# Minibinder mutations against Mumia NirD

The target is the nitrite reductase small subunit NirD from Mumia.

Target sequence: MTEREVATWVRVCALDALFPDRGAAALVDGRQVALFRLAGEPDVVRAIGHRDPYSGANVMARGLVGTVGDVPVVVSPMHKQRFRFDDGAAVENPAVSVGVWATRVVDGVVEVAATPLLEPRPSSLEPLSSLELVETTPVGVSTGSTVGSSAAPPAP

Starting minibinder sequence: GNRPFIFINGKEYNISEKDVEKLIKLASSKNPEYKEIVEKYLKKYKKDDFAYLLDLVADIFFGGDWEKLLKALQ

Modelled complex:
């Protein structure tokens, strides 16, 4: 990388506006970003893409915080896929990622890099419209490798 | 959970549950084909998840454009 590491910081919100283990959605230089303040690290903000790469829906800020071993993850509300906060990668398929943005806290204000540190990598296999058809019906069991197309429709 | 708010260009916008209901009613009156989709998600999710419903309304009716969504509330 011969470019500047972070060209522009975007002022987003007060740190105190973020409730621990609850996400907030932010628009950062035209991209939707999900911000999380994890309970175990209350002075740090994690920033990932707001778009669920399996469903295409911008919902990741409403995901549930959890862990896989000691690794913090977010669980998508659409398809229950789990994504690592550290690199944005889906636990089940690391080729798919929500992306990661760099953050800092300056004088109690959260700033997010205008461009992602790690770019999102969507699942290009299934468009959102086909995924929506299989989400909630027992007969819409599977249309492919996406979470919503698996054999079990999610209870949520 | 928390109130459904979003941050746009460094500004905080606090969207109330009533605002989300207003957006759903407006969108359903203009686009009756989307009414069934929204009602399906409303039945699936608890009342406390209206931040999630806000995000879905933004995607379904406003193409993910929160500025357009905010104009509709004004």

All structures and binding effects described here come from computation rather than measurement.

Candidate 1. The binder changes P to Y at position 4, in strand 1, and Y to L at position 52, in helix 3. P4 has no steady target contact, while Y52 rests against target V59, R62, P77 and M78. The pair is predicted to improve binding and is carried forward. Y4 packs against target R62 and hydrogen-bonds to it, and L52 keeps the old contacts except M78. The pose shifts, bringing binder Y41 onto target V134 and binder Y45 onto target T137. The added grip on R62 may help, but neither mutation is tested alone.

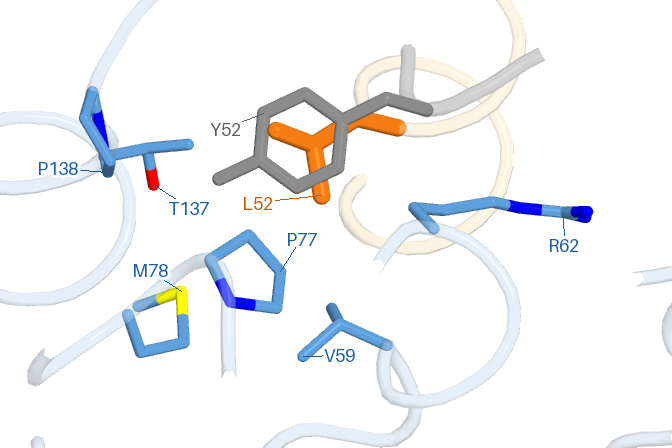
Y to L at position 52 near target V59, R62, P77 and M78, with the old side chain gray, the new one orange and target residues blue. In every panel, a dashed line is a polar contact in that particular model; some don't hold up in repeat predictions, and the text doesn't count them.

Candidate 2. The mutations are G to V at loop position 10 and W to P at position 66, in helix 4. G10 shares a backbone hydrogen bond with target R11, and W66 covers target A25, A26, Q32 and H50. Predicted affinity decreases sharply, and both are dropped. No reliable pose emerges. Valine may strain a turn that suits glycine, while proline removes a broad aromatic surface and can disturb a helix.

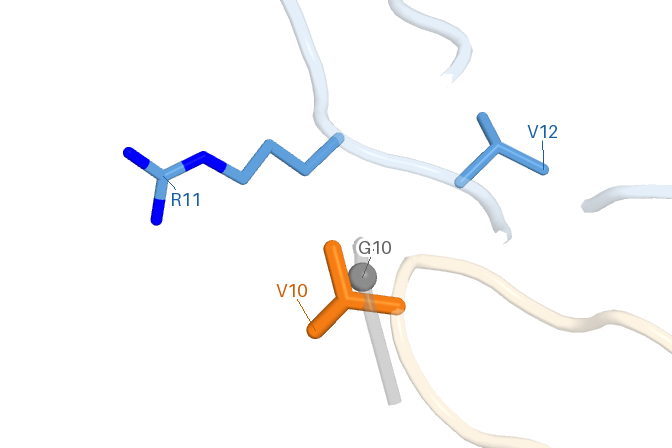
G to V at position 10, beside target R11 and V12.

Candidate 3. This candidate combines I to T at position 8, N to Y at position 9 and I to N at position 60. Binder I8 packs against target L27, loop residue N9 grazes target R11 and L27, and I60 in helix 3 meets target S130 and L133. It ranks far worse and is set aside. Its placement is uncertain, but putting polar groups against target leucines at positions 8 and 60 is a plausible cost.

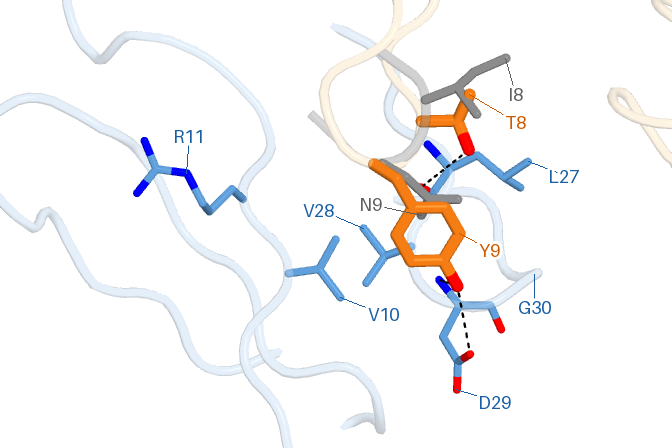
N to Y at position 9 and I to T at position 8, near target R11 and L27.

Candidate 4. Three residues that contact target R62 change: Y to M at position 4, A to E at position 51 and D to K at position 55. Y4 hydrogen-bonds to that arginine, A51 packs against it, and D55 forms a salt bridge with it while hydrogen-bonding to target H50. The combination is predicted to impair binding severely and is not kept. No dependable complex is modelled. K55 would replace attraction to R62 with repulsion, and E51 may be too long for alanine's space.

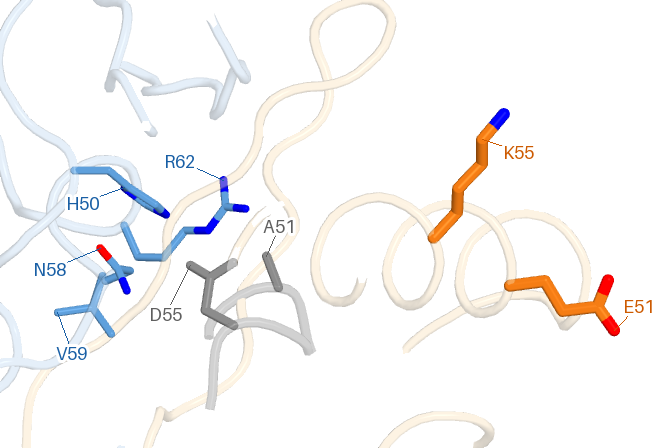
D to K at position 55 and A to E at position 51, overlaid on the earlier pose near target H50 and R62.

Candidate 5. The binder takes F to H at position 7 and L to F at position 56. F7 lies against target V12, C13 and A26, and its backbone hydrogen-bonds to target A25 and L27. Binder L56 only brushes target A57, V59, L133 and T137. This is expected to be a much weaker binder, so both mutations are discarded. With the pose unresolved, one possible reason is that polar histidine suits the hydrophobic patch poorly. The larger F56 could also crowd helix 3.

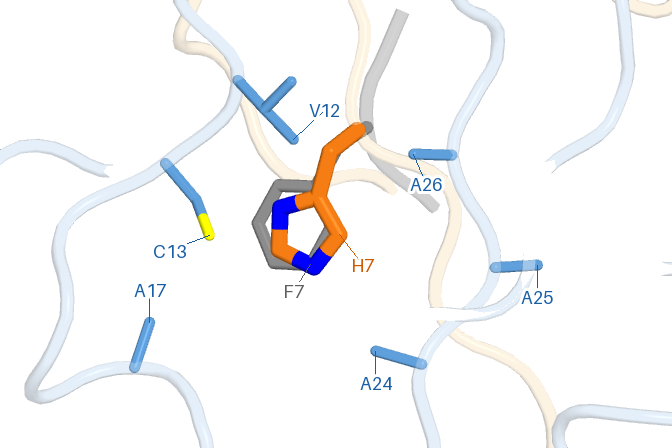
F to H at position 7, near target V12, C13, A17 and A26.

Candidate 6. The mutations are I to V at position 8 and D to L at position 55. I8 contacts target L27, and D55 has its hydrogen bond to target H50 and salt bridge to target R62. Predicted affinity increases, making this the best design so far. V8 still meets L27, and L55 packs against target H50, V59 and R62. In the shifted pose, binder loop residue D49 forms a salt bridge with R62. The likely advantage is that leucine covers nonpolar surface while another aspartate takes over the charge pairing, although V8 may contribute.

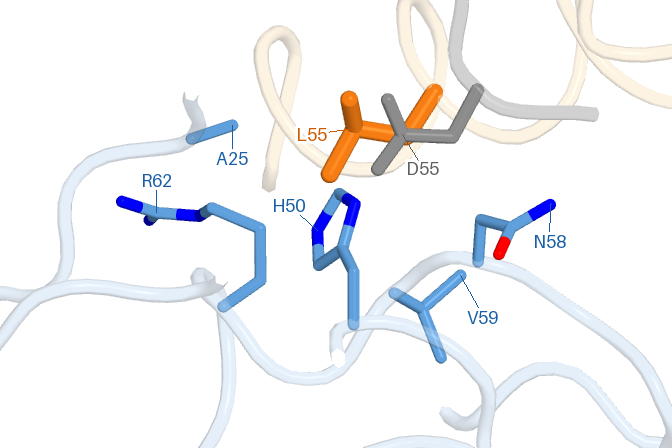
D to L at position 55, among target H50, V59 and R62.

Candidate 7. The binder changes N to P at position 2, I to L at position 60 and K to A at position 68. Only I60 has steady target contacts, with S130 and L133. The set is expected to hurt binding badly and is dropped. There is no trustworthy pose, and the old contacts do not explain so large a loss.

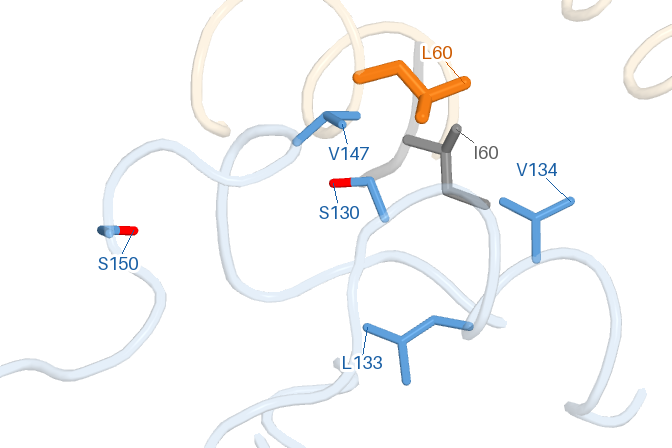
I to L at position 60, near target S130, L133 and V134.

Candidate 8. This candidate carries F to M at position 5, V to F at position 8, Y to W at position 34 and L to Y at position 55. F5 skims target A25, V8 meets target L27, and L55 sits against target H50, V59 and R62. Y34, in helix 2, has no steady target contact. The candidate ranks far worse and is rejected. It finds no convincing placement, perhaps because rings at positions 8 and 55 overfill spaces that fit smaller aliphatic side chains.

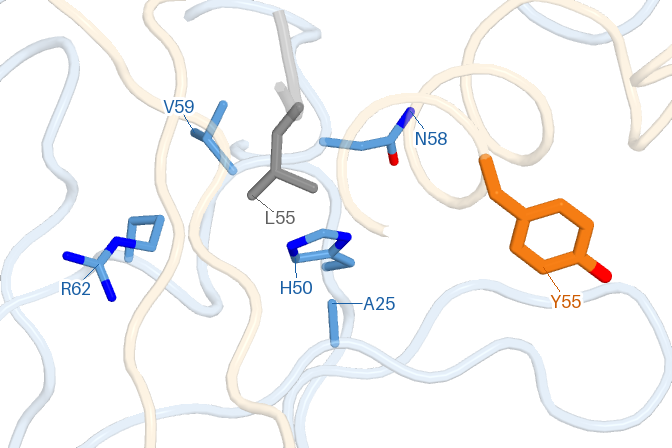
L to Y at position 55, overlaid on the earlier pose near target H50, V59 and R62.

Candidate 9. The mutations are F to L at position 5, Y to M at position 41, L to R at position 55 and L to I at position 56. On the target, F5 grazes A25, Y41 touches V134, L55 contacts H50, V59 and R62, and L56 contacts V59, M78 and T137. A large drop in predicted affinity rules the set out. The binding mode is unclear. As with lysine earlier, a positive charge at position 55 may be repelled by target R62, though the other mutations could matter too.

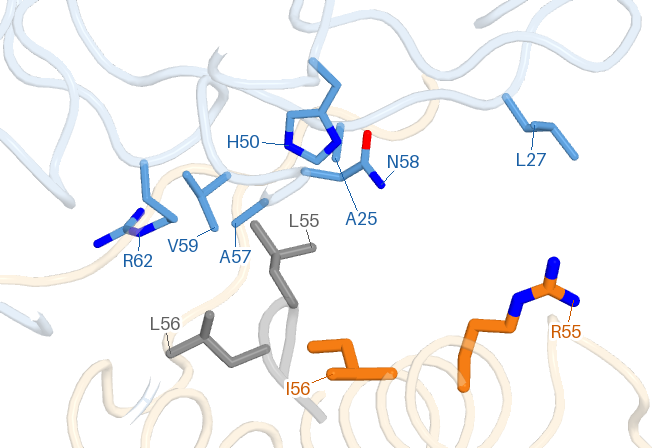
L to R at position 55 and L to I at position 56, overlaid on the earlier pose near target H50, V59 and R62.

Candidate 10. The binder takes F to Y at position 5, E to K at position 36, I to V at position 37 and F to I at position 61. Apart from F5 brushing target A25, none has a steady target contact. The changes are predicted to impair binding greatly and are not retained. No reliable pose results, and lost contacts offer little explanation. Smaller side chains at positions 37 and 61 might loosen the binder's own fold.

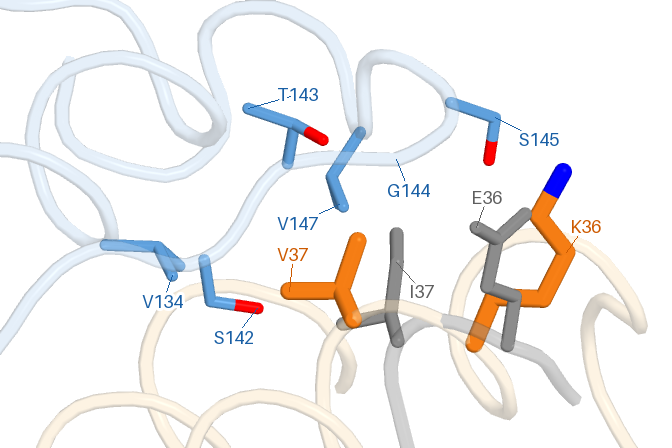
I to V at position 37 and E to K at position 36, overlaid on the earlier pose near target V134 and V147.

Candidate 11. Here the mutations are R to T at loop position 3 and W to M at position 66. R3 makes no lasting target contact, whereas W66 spans target A25, A26, L27, Q32 and H50. The result is expected to be a far weaker binder and is discarded. Its pose is uncertain. Flexible methionine probably cannot replace tryptophan's flat surface or its hydrogen-bonding ring NH.

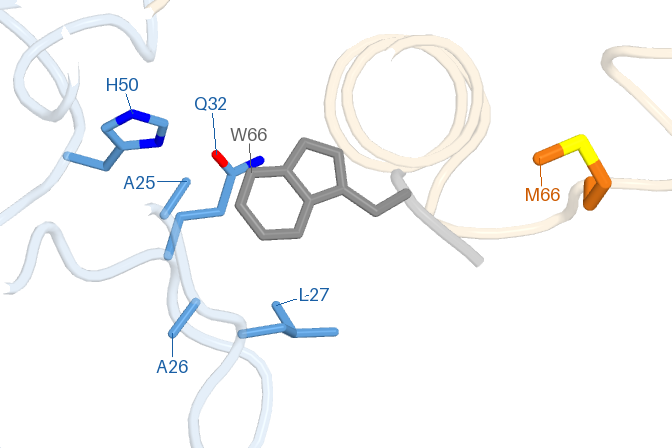
W to M at position 66, overlaid on the earlier pose near target A25, L27, Q32 and H50.

Candidate 12. The binder changes I to V at position 6 and Y to K at position 34. I6 lightly touches target A25, and Y34 has no steady partner on the target. The pair ranks far worse, leaving candidate 6 as the best design so far. No dependable pose is found, and these sparse contacts do not account for the loss.

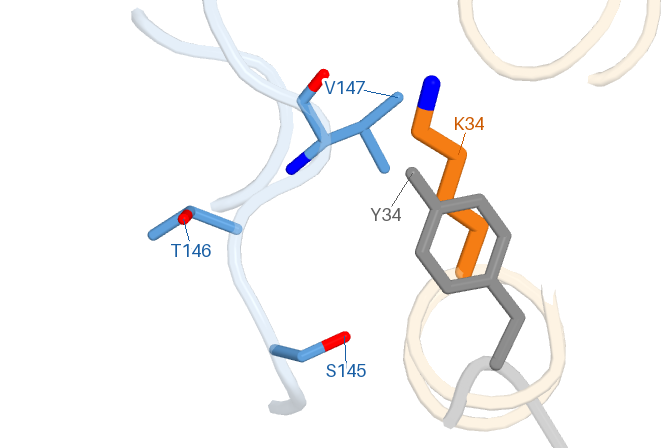
Y to K at position 34, overlaid on the earlier pose near target S145, T146 and V147.

Candidate 13. The mutations are A to G at position 27 and K to L at position 30, both in helix 1, with Y to K at position 34. None of the old residues holds a steady target contact. Together they are predicted to improve binding, and all are carried forward. The new residues also lack steady contacts, so any benefit is presumably indirect. K34 is evidently acceptable in this setting, despite the previous result.

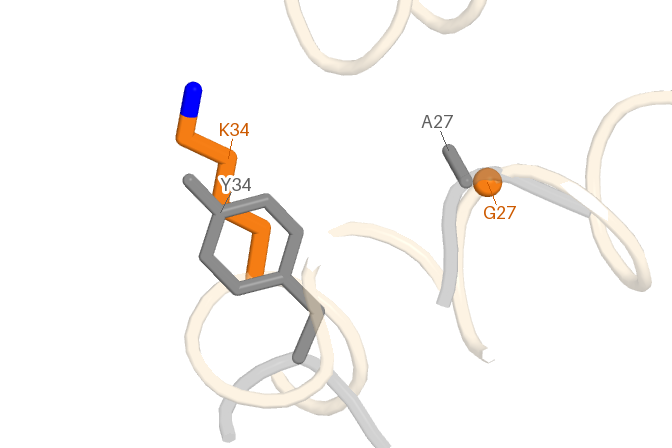
Y to K at position 34 and A to G at position 27, with the old binder overlaid on the new pose and no target residue close enough to draw.

Candidate 14. This candidate pairs I to V at position 6 with L to T at position 69, in helix 4. I6 grazes target A25, and L69 has no steady target contact. Predicted affinity decreases steeply, and the pair is dropped. V6 still grazes A25 and T69 gains no contact, but the pose shifts and binder W66 loses its packing on target A25, A26 and L27. Threonine may unsettle the helix carrying W66, though its effect cannot be separated from that of V6.

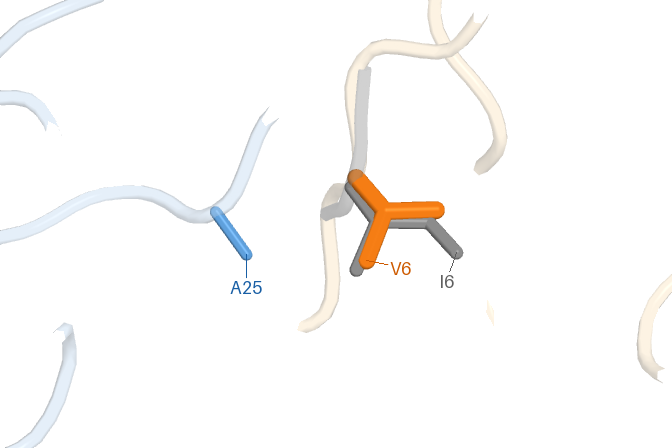
I to V at position 6, beside target A25.

Candidate 15. The binder takes Y to W at position 4 and Y to T at position 41. In the best design so far, Y4 no longer contacts the target steadily, while Y41 rests on target V134. The mutations are expected to hurt binding substantially and are not kept. W4 reaches target R62, but T41 only skims V134. As the pose shifts, binder Y45 and I60 gain contacts with target T137 and S130, respectively, and binder L56 leaves target V59. The lost hydrophobic packing may outweigh the additions.

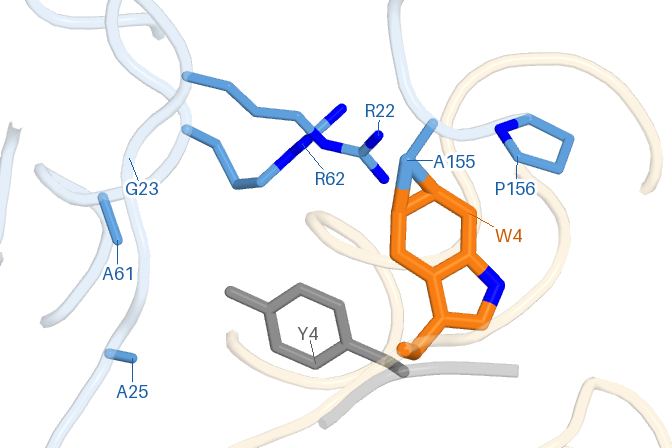
Y to W at position 4, near target A25, A61 and R62.

Candidate 16. The mutations are D to S at position 49, L to V at position 52 and D to E at position 59. D49 forms the salt bridge with target R62, L52 contacts target V59, R62 and P77, and D59 hydrogen-bonds to target N58, including its backbone. The candidate ranks far worse and is set aside. Without a reliable pose, each change is suspect: serine removes the charge, valine shortens the reach, and glutamate may overshoot N58.

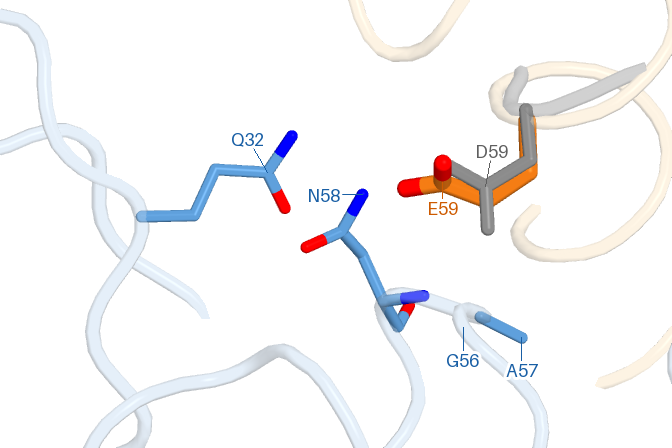
D to E at position 59, overlaid on the earlier pose near target A57 and N58.

Candidate 17. The binder changes E to K at position 17, in helix 1, and W to M at position 66. E17 has no steady target contact, while W66 covers target A25, A26, L27, Q32 and H50. This is expected to be a much weaker binder, and neither mutation stays. The pose is again unresolved. A repeat loss with M66, alongside a different partner mutation, strengthens the inference that tryptophan matters here.

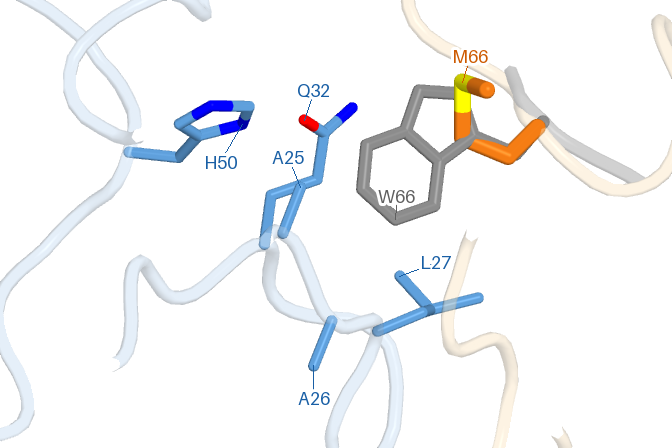
W to M at position 66, overlaid on the earlier pose near target A26, L27, Q32 and H50.

Candidate 18. This candidate combines I to V at position 6 and F to L at position 7. I6 brushes target A25. F7 packs against target C13, A17, A24 and A26, with backbone hydrogen bonds to target A25 and L27. The pair is predicted to impair binding severely and is discarded. No convincing complex forms in the prediction. Together with the histidine result, this suggests that the patch needs a side chain that is both large and nonpolar.

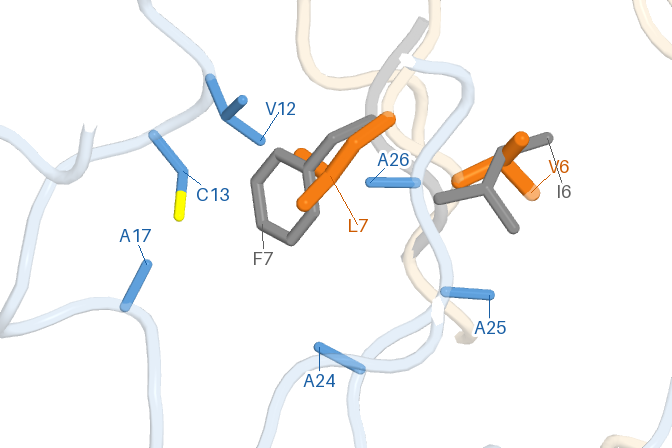
F to L at position 7 and I to V at position 6, overlaid on the earlier pose near target C13, A17, A24 and A26.

Candidate 19. The mutations are Y to F at position 4, F to P at position 5, I to V at position 6 and, in strand 2, E to Q at position 12. Y4 and E12 lack steady target contacts, while F5 and I6 graze target A25. Predicted affinity increases, and all four are kept. F4 packs against target A25 and R62. P5 and V6 brush A25, P5 also brushes target A24, and Q12 skims target A17. Binder F7 gains target L18, while binder W66 loses packing on target A25, A26 and L27 but hydrogen-bonds to target Q32. A better-seated strand 1 may explain the gain, though no mutation is isolated. The presence of V6 shows that it is tolerable in this context.

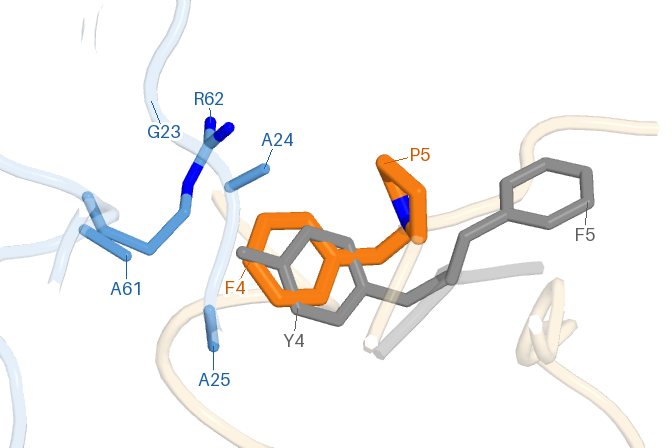
Y to F at position 4 and F to P at position 5, near target A24, A25 and R62.

Candidate 19 is the best design overall. It combines the retained mutations of candidates 1, 6, 13 and 19, ranks far better than the start, and has a confidently predicted interface.

Final sequence: GNRFPVFVNGKQYNISEKDVEKLIKLGSSLNPEKKEIVEKYLKKYKKDDFALLLLLVADIFFGGDWEKLLKALQ

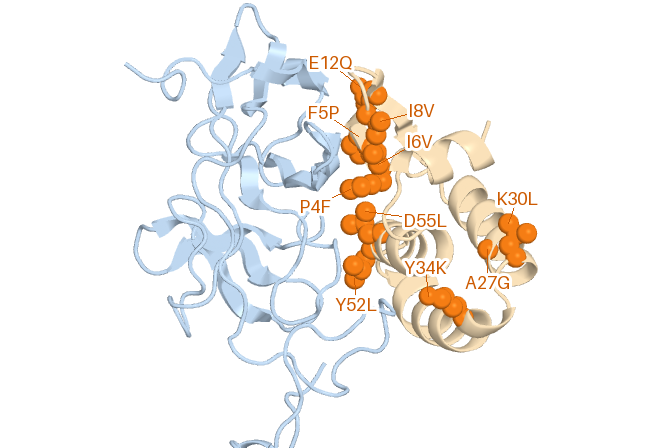
The final complex, with the target pale blue, the binder pale orange and side chains that differ from the start as orange spheres.

The predictions favor a binder strand whose backbone pairs with target A25 and L27. Phenylalanine at position 7 covers the hydrophobic patch of target V12, C13, A17, L18, A24 and A26. Beside it, a compact aliphatic residue at position 8 meets target L27, and phenylalanine at position 4 lies against target A25 and R62.

On helix 3, they favor leucines at positions 52, 55 and 56 around target V59, collectively reaching H50, R62, P77 and M78, with a small residue at position 51. Aspartate at position 49 supplies the charge partner for target R62, and aspartate at position 59 hydrogen-bonds to target N58. The binder's G64 backbone and W66 engage target Q32, while binder Y41 and E67 add packing on target L133 and L27, respectively.

The predictions disfavor positive charge at position 55, bulky rings at positions 8 and 55, and the tested replacements of F7 and W66. Because every candidate changes several residues, and positions without target contacts can also move the ranking, these preferences are inferences from combinations.